# Mutating a minibinder against a CARD domain-containing protein

The starting design is a helical minibinder of 94 residues. Its target is a CARD domain-containing protein from Plakobranchidae, possibly a single domain of it.

Target sequence: MAGHGGIARLLERVRPKLVQELDINKVFPRLLRRGILTVSEEKQILGPADPKTRTETLLDFLCQKDRNVFADFCKTLEECPPQLLTCIVLESQQGKSNI

Starting design: GIEKMIAKQDKLLAKLGPLSKAQKRAIKRFKRKARKAYRKAGGSKKRARRVVRRASRYFQILIILPSLDKPSDKGEHVYNKIVDDFVEKVKASQ

Computed backbone of the complex, before any changes:
Amino acid sequence: MAGHGGIARLLERVRPKLVQELDINKVFPRLLRRGILTVSEEKQILGPADPKTRTETLLDFLCQKDRNVFADFCKTLEECPPQLLTCIVLESQQGKSNI
Amino acid sequence: GIEKMIAKQDKLLAKLGPLSKAQKRAIKRFKRKARKAYRKAGGSKKRARRVVRRASRYFQILIILPSLDKPSDKGEHVYNKIVDDFVEKVKASQ
């Protein structure tokens, strides 16, 4: 949904870490099972051969989604690696001073 | 165990500004459900550890979402769904 600036800004701040560390091969099947992406989005994420490019494409779509989808994305981060969600928590606290 | 995890997340919460009523209610309910799940896993150290890890993750989601949000009544619905999803996940792993 439009108007989710806080999520988009958080994802942009954490993007380098997600691109570097997120295990897209573990995360994407979990996203598919949750049904939070359209068929078109799924195809676009799977198109590039490079896992980092696939992660970038996923993040671009997540920036346009609402809080329910973002929460579901966070649930897929179990062991992908486990410290990644903590980094997102810390960054969300830093960003609130100017949001 | 469960109380160590809760204490750690409460330290993160203490760094936030005032919590909304909806967030406070969801966290209180979540803690009750997490403690219950931990007690029910008590016959298995492996299950108890899994409950703690899962509870930690769902607690962190409950921390993130309000900090991003200019809430409406939908904010509480989202928080309640997170708590319910945690409970369903724990029951499924029995």

All structures and binding effects here come from a computer model's assessment of the interface, not from measurement.

The binder's third helix supplies most of the interface. Its Ile61 rests against target Ala71, Cys74 and Lys75, its Ile64 against target Phe70, Ile88 and Val89, and its Leu68 against target Gly6, Ile7, Leu10 and Phe70. Beside this nonpolar stripe, binder Gln60 and Ser67 hydrogen-bond to target Thr86 and Ser92, respectively. Salt bridges include binder Asp69 with target Arg67, and binder Asp85 with target Lys75.

Each trial mutates the best design so far and is compared with it.

## Trial 1: K4R, D85E

Problem: What follows from K4R in helix 1 and D85E in helix 4, which both preserve charge?

Solution: Predicted binding is improved, and both mutations are carried forward. Binder Glu85 keeps the salt bridge to target Lys75 and adds one to target Arg34, despite lying near the target's negative Asp72. Binder position 4 has no steady contact before or after, so glutamate's longer reach is the likelier cause.

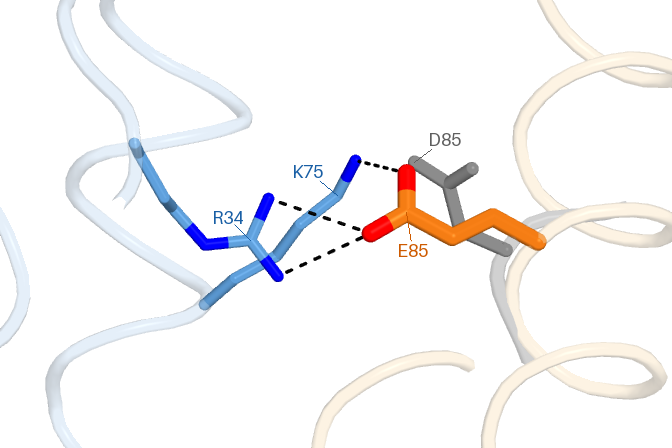
D85E with target Arg34 and Lys75; close-ups show old side chains in gray, new ones in orange and target residues in blue. Only one of the repeated predictions is pictured each time, with dashes for its possible hydrogen bonds; only those that persist from model to model count as bonds in the text.

## Trial 2: L16M, E85M

Problem: How does methionine fare in helices 1 and 4, through L16M and E85M?

Solution: The variant is expected to be a much weaker binder, and its position on the target is uncertain. Binder Leu16 had touched target Gln93. Neutral methionine cannot replace the salt bridges of binder Glu85, a plausible source of the loss.

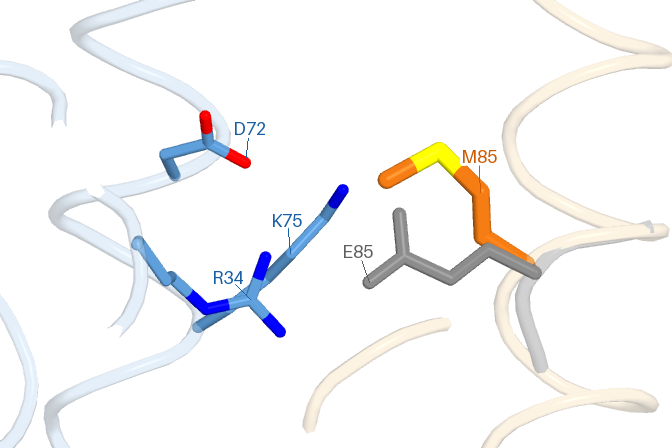
E85M laid onto the earlier pose, with target Arg34, Asp72 and Lys75.

## Trial 3: Q60A, E85D

Problem: What happens when Q60A and E85D shorten side chains in helices 3 and 4?

Solution: Predicted binding is sharply reduced, leaving no reliable placement. Alanine cannot make binder Gln60's hydrogen bond to target Thr86 and offers less surface to target Leu85 and Val89. The return to aspartate may also forfeit the bridge to target Arg34.

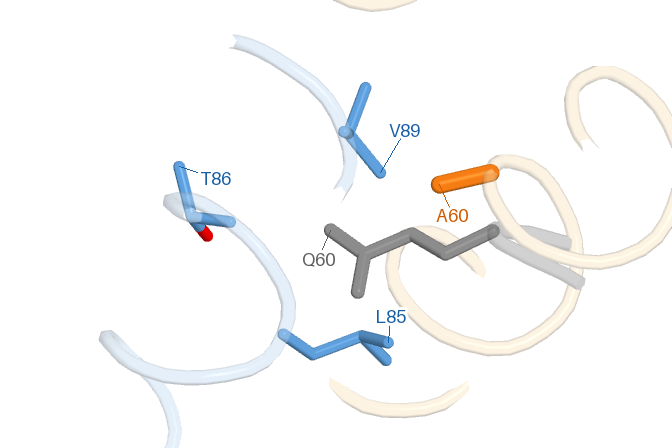
Q60A with target Leu85, Thr86 and Val89.

## Trial 4: L12Y, R53K, S67A, L68V

Problem: What comes of L12Y in helix 1 with R53K, S67A and L68V in helix 3?

Solution: This design is predicted to bind far more weakly and cannot be placed with confidence. Alanine lacks the hydroxyl that bonded to target Ser92, and valine may fall short of target Ile7 and Phe70, which leucine reached. Tyrosine also adds bulk beside target Val89, so the blame cannot be assigned.

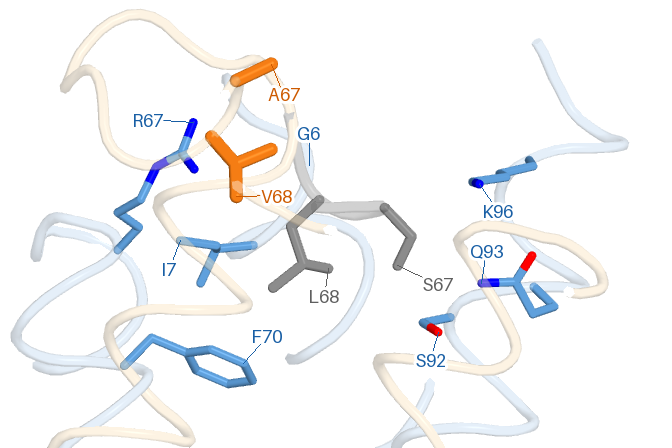
L68V and S67A laid onto the earlier pose, with target residues including Ile7, Phe70 and Ser92.

## Trial 5: L12Q, R53H, I64S, S67Q

Problem: How do the polar replacements L12Q, R53H, I64S and S67Q affect binding?

Solution: A much weaker binder is expected, with no dependable pose. Binder Ile64 had nestled among target Phe70, Ile88 and Val89, a greasy patch that small, polar serine probably fills poorly. The contacts of binder Leu12 with target Val89 and binder Ser67 with target Ser92 may suffer too.

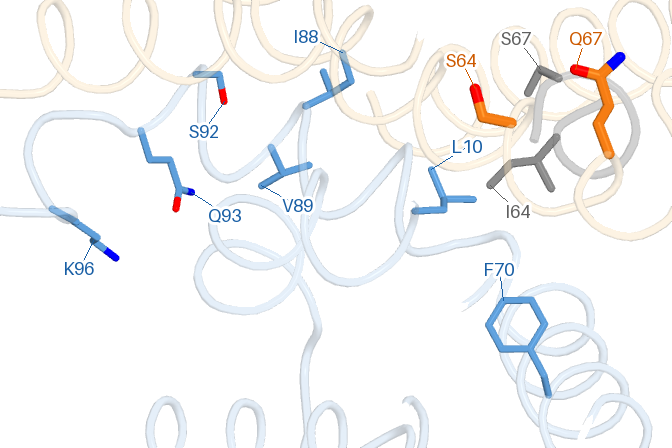
I64S and S67Q with target residues including Phe70, Ile88, Val89 and Ser92.

## Trial 6: R57I, D69Y

Problem: What if R57I and D69Y remove charges from helix 3 and the following loop?

Solution: Predicted binding is reduced, and the arrangement becomes uncertain. Binder Arg57 had lain against target Glu78 and Leu85, while binder Asp69 only grazed target Arg67. Both mutations remove a charge near an opposite one, which may explain the decline.

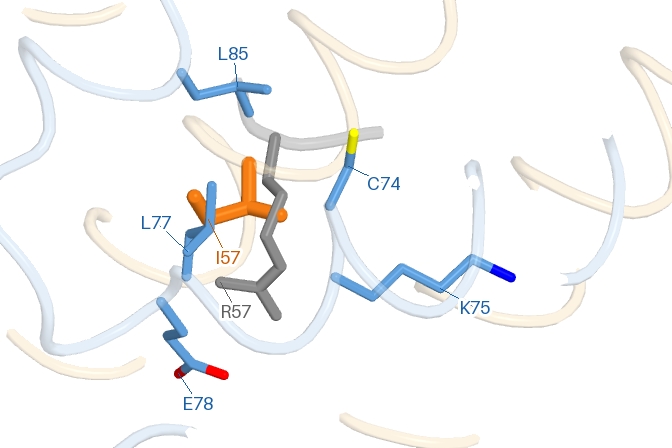
R57I with target residues including Glu78 and Leu85.

## Trial 7: A48R, L65M, G75N, N80L

Problem: What is the effect of A48R, L65M, G75N and N80L, spread from helix 3 to helix 4?

Solution: The design is predicted to bind far more tightly, and all four mutations are kept. Binder Leu65 touched target Arg67, and the flexible methionine also reaches target Ala71. Binder Asn75 meets target Arg67, where glycine made no lasting contact. Binder positions 48 and 80 stay out of steady contact. Broader packing plausibly helps, although binder Ile64 loses touch with target Phe70 and no mutation is tested alone.

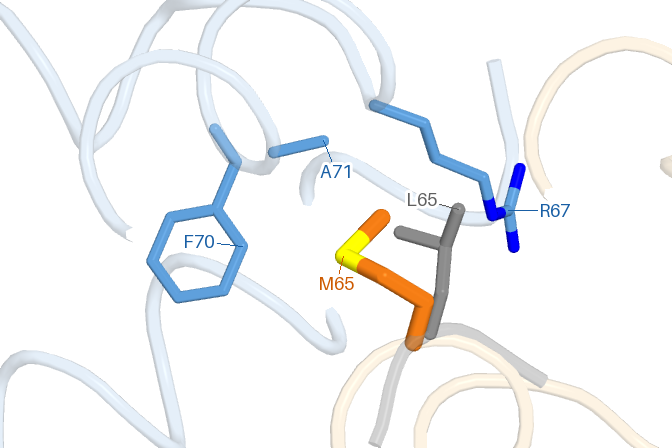
L65M with target Arg67, Phe70 and Ala71.

## Trial 8: L68Y, E85G

Problem: How does the design respond when L68Y adds a ring and E85G removes a side chain?

Solution: Predicted binding is greatly reduced. Binder Tyr68 retains leucine's contacts with target Gly6, Ile7 and Leu10 but loses target Phe70. Binder Gly85 gives up the salt bridges to target Arg34 and Lys75, and glycine tends to loosen helices. Either mutation could be responsible.

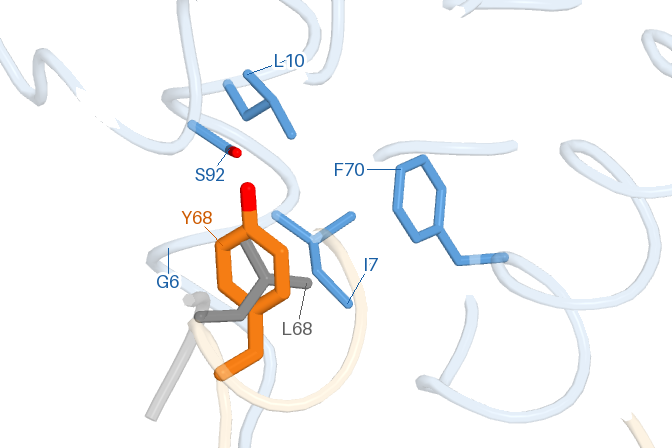
L68Y with target Gly6, Ile7, Leu10, Phe70 and Ser92.

## Trial 9: Q60Y, S67Y

Problem: What do the tyrosines of Q60Y and S67Y do in helix 3?

Solution: They are expected to make a much weaker binder. Binder Tyr60 touches target Leu85 but loses the hydrogen bond to target Thr86, while binder position 67 leaves target Ser92 for target Gln93 and Lys96. The binder shifts, and its Arg57 and Ile61 shed contacts, suggesting that the rings are too bulky for the earlier fit.

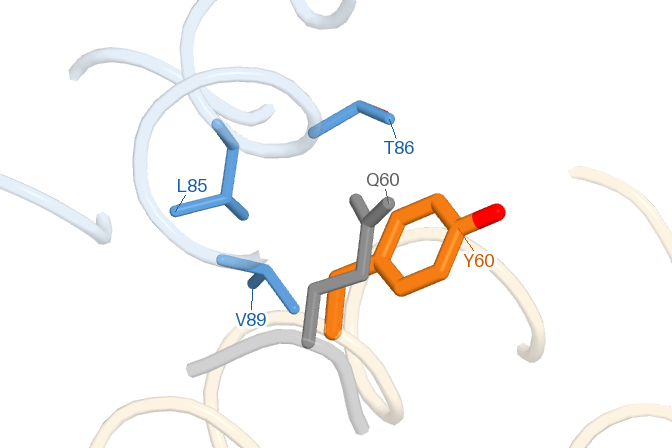
Q60Y with target Leu85, Thr86 and Val89.

## Trial 10: D69K, K81S

Problem: What results from D69K in the loop and K81S in helix 4?

Solution: The variant is predicted to bind much more weakly, with no trustworthy pose. In the best design so far, binder Asp69 forms a salt bridge with target Arg67, and lysine would turn that attraction into repulsion. Binder Lys81 only brushed target Asn68 and Lys75, making it the less likely cause.

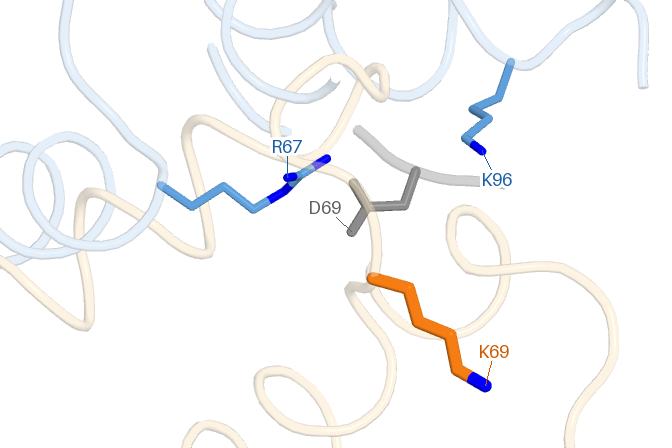
D69K laid onto the earlier pose, with target Arg67 and Lys96.

## Trial 11: I61N, P66F, K70E, E85D

Problem: How do I61N, P66F, K70E and E85D act together?

Solution: Predicted binding is strongly reduced. Binder Asn61 hydrogen-bonds to the backbone of target Ala71 but gives up isoleucine's packing against target Cys74 and Lys75. Binder Asp85 still bridges to target Lys75 but no longer to target Arg34. These losses probably dominate, since binder positions 66 and 70 have no steady contact in either design.

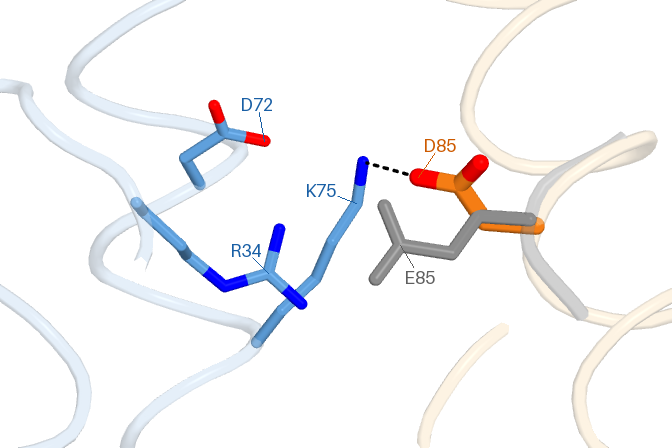
E85D with target Arg34, Asp72 and Lys75.

## Trial 12: R57I, H77Q

Problem: What happens when R57I is paired with H77Q in helix 4?

Solution: The pair is expected to give a far weaker binder. Binder Arg57 had hydrogen-bonded to the backbone of target Glu78 and Cys80. Isoleucine still touches target Glu78 and Leu85 but loses those bonds and the contact with target Pro82. Binder His77 had only skimmed target Asn68. Together with trial 6, this suggests that arginine's length and polar tip matter.

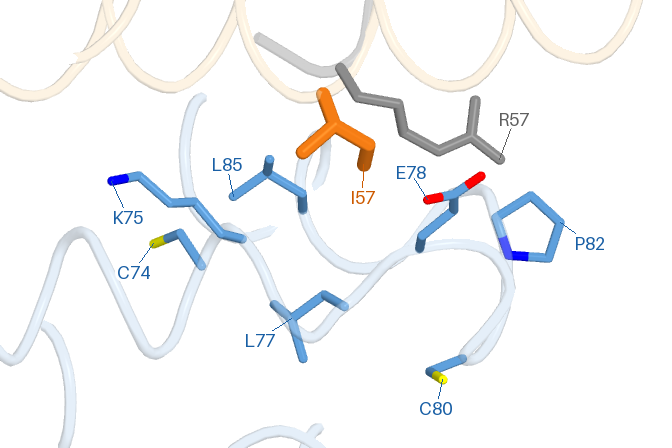
R57I with target residues including Glu78, Cys80, Pro82 and Leu85.

## Trial 13: L12N, K15N, S67E, N75Q

Problem: Where do L12N and K15N in helix 1 lead when combined with S67E and N75Q?

Solution: Predicted binding is heavily reduced, and the pose is unresolved. Binder Leu12 and Lys15 had engaged target Gln93, and binder Asn75 had touched target Arg67. Glutamate may be too large to replace binder Ser67 beside target Ser92, but the contacts single out no cause.

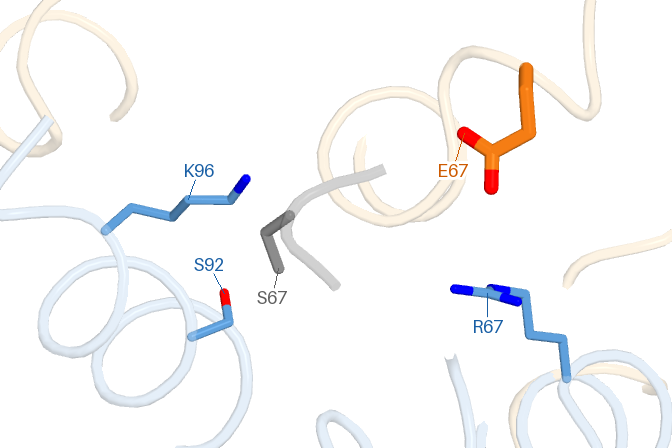
S67E laid onto the earlier pose, with target Arg67, Ser92 and Lys96.

## Trial 14: R54Y, I61L, I64E, K81N

Problem: What do R54Y, I61L and I64E in helix 3 do alongside K81N?

Solution: This variant is predicted to bind far more weakly and has no clear placement. I64E puts a charge where isoleucine met the target's nonpolar Ile88 and Val89, which is probably costly. R54Y also removes a salt bridge to target Glu78, and I61L reshapes the side chain facing target Cys74.

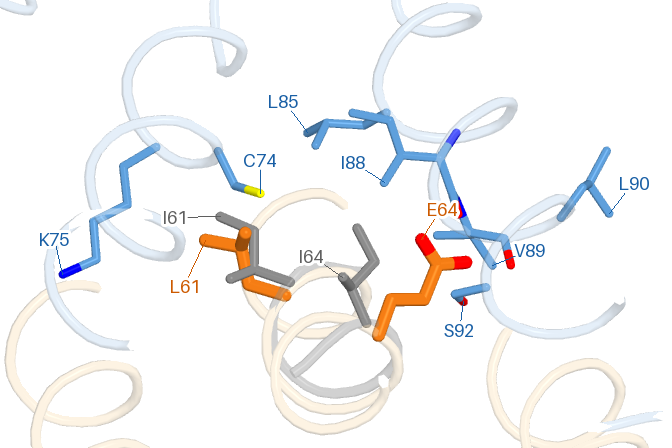
I64E and I61L laid onto the earlier pose, with target residues including Cys74, Lys75, Ile88 and Val89.

## Trial 15: Q60M, L68E

Problem: What if Q60M makes one site in helix 3 nonpolar while L68E charges another?

Solution: A far weaker binder is expected, without a reliable pose. Binder Leu68 had sat against target Gly6, Ile7, Leu10 and Phe70, where glutamate would likely shed water with little compensation. Methionine, meanwhile, cannot reproduce glutamine's hydrogen bond to target Thr86.

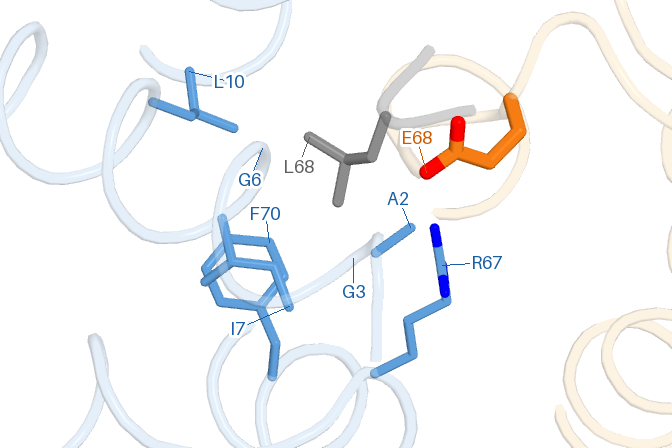
L68E laid onto the earlier pose, with target residues including Gly6, Ile7, Leu10 and Phe70.

## Trial 16: K40L, P66F

Problem: How does the design fare with K40L in helix 2 and P66F in helix 3?

Solution: Predicted binding is improved, and both mutations are kept. Binder position 40 has no steady target contact before or after. Binder Phe66 just grazes target Lys96, and binder Ile64 gains contact with target Cys74. These contacts explain little, though replacing proline may steady the main binding helix. If so, the accompanying mutations outweigh that benefit in trial 11.

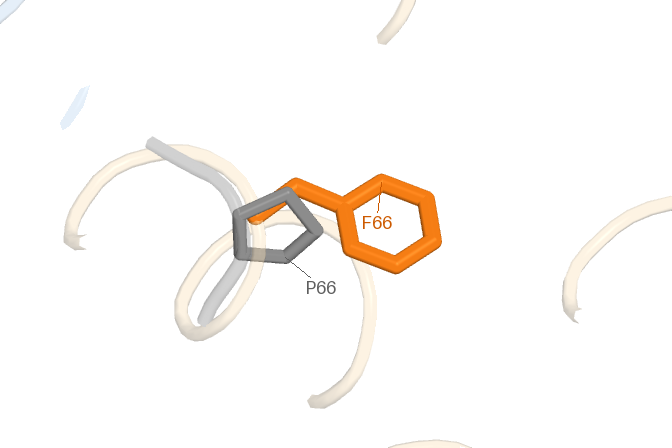
P66F, with no target residue close enough to be drawn.

## The final design

The best design overall comes from trial 16. It carries K4R, K40L, A48R, L65M, P66F, G75N, N80L and D85E, and is predicted to bind far more tightly than the start, with a confidently modelled interface.

Final design: GIERMIAKQDKLLAKLGPLSKAQKRAIKRFKRKARKAYRLAGGSKKRRRRVVRRASRYFQILIIMFSLDKPSDKNEHVYLKIVDEFVEKVKASQ

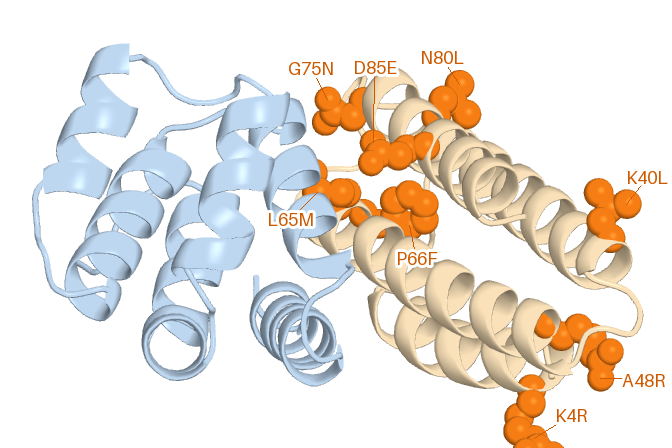
The final complex, with the target in pale blue, the binder in pale orange and side chains that differ from the start as orange spheres.

## What this target wants from a binder

The predictions favor a nonpolar stripe along binder helix 3: Ile61, Ile64, Met65 and Leu68, together covering target Ile7, Phe70, Ala71, Cys74, Ile88 and Val89.

Around it, they favor polar side chains of suitable reach. Binder Arg57 bonds to the backbone of target Glu78, binder Gln60 bonds to target Thr86, and the binder's small Ser67 fits beside target Ser92. Acidic side chains suit the target's positive charges, with binder Asp69 facing target Arg67 and binder Glu85 spanning target Arg34 and Lys75. Replacing the proline within helix 3 may also help.

The predictions disfavor polar or charged residues in the stripe, tyrosine at binder positions 60, 67 or 68, isoleucine at 57, a positive charge at 69, and shorter or neutral side chains at 85. Because every trial combines mutations, each of these single-position preferences remains an inference.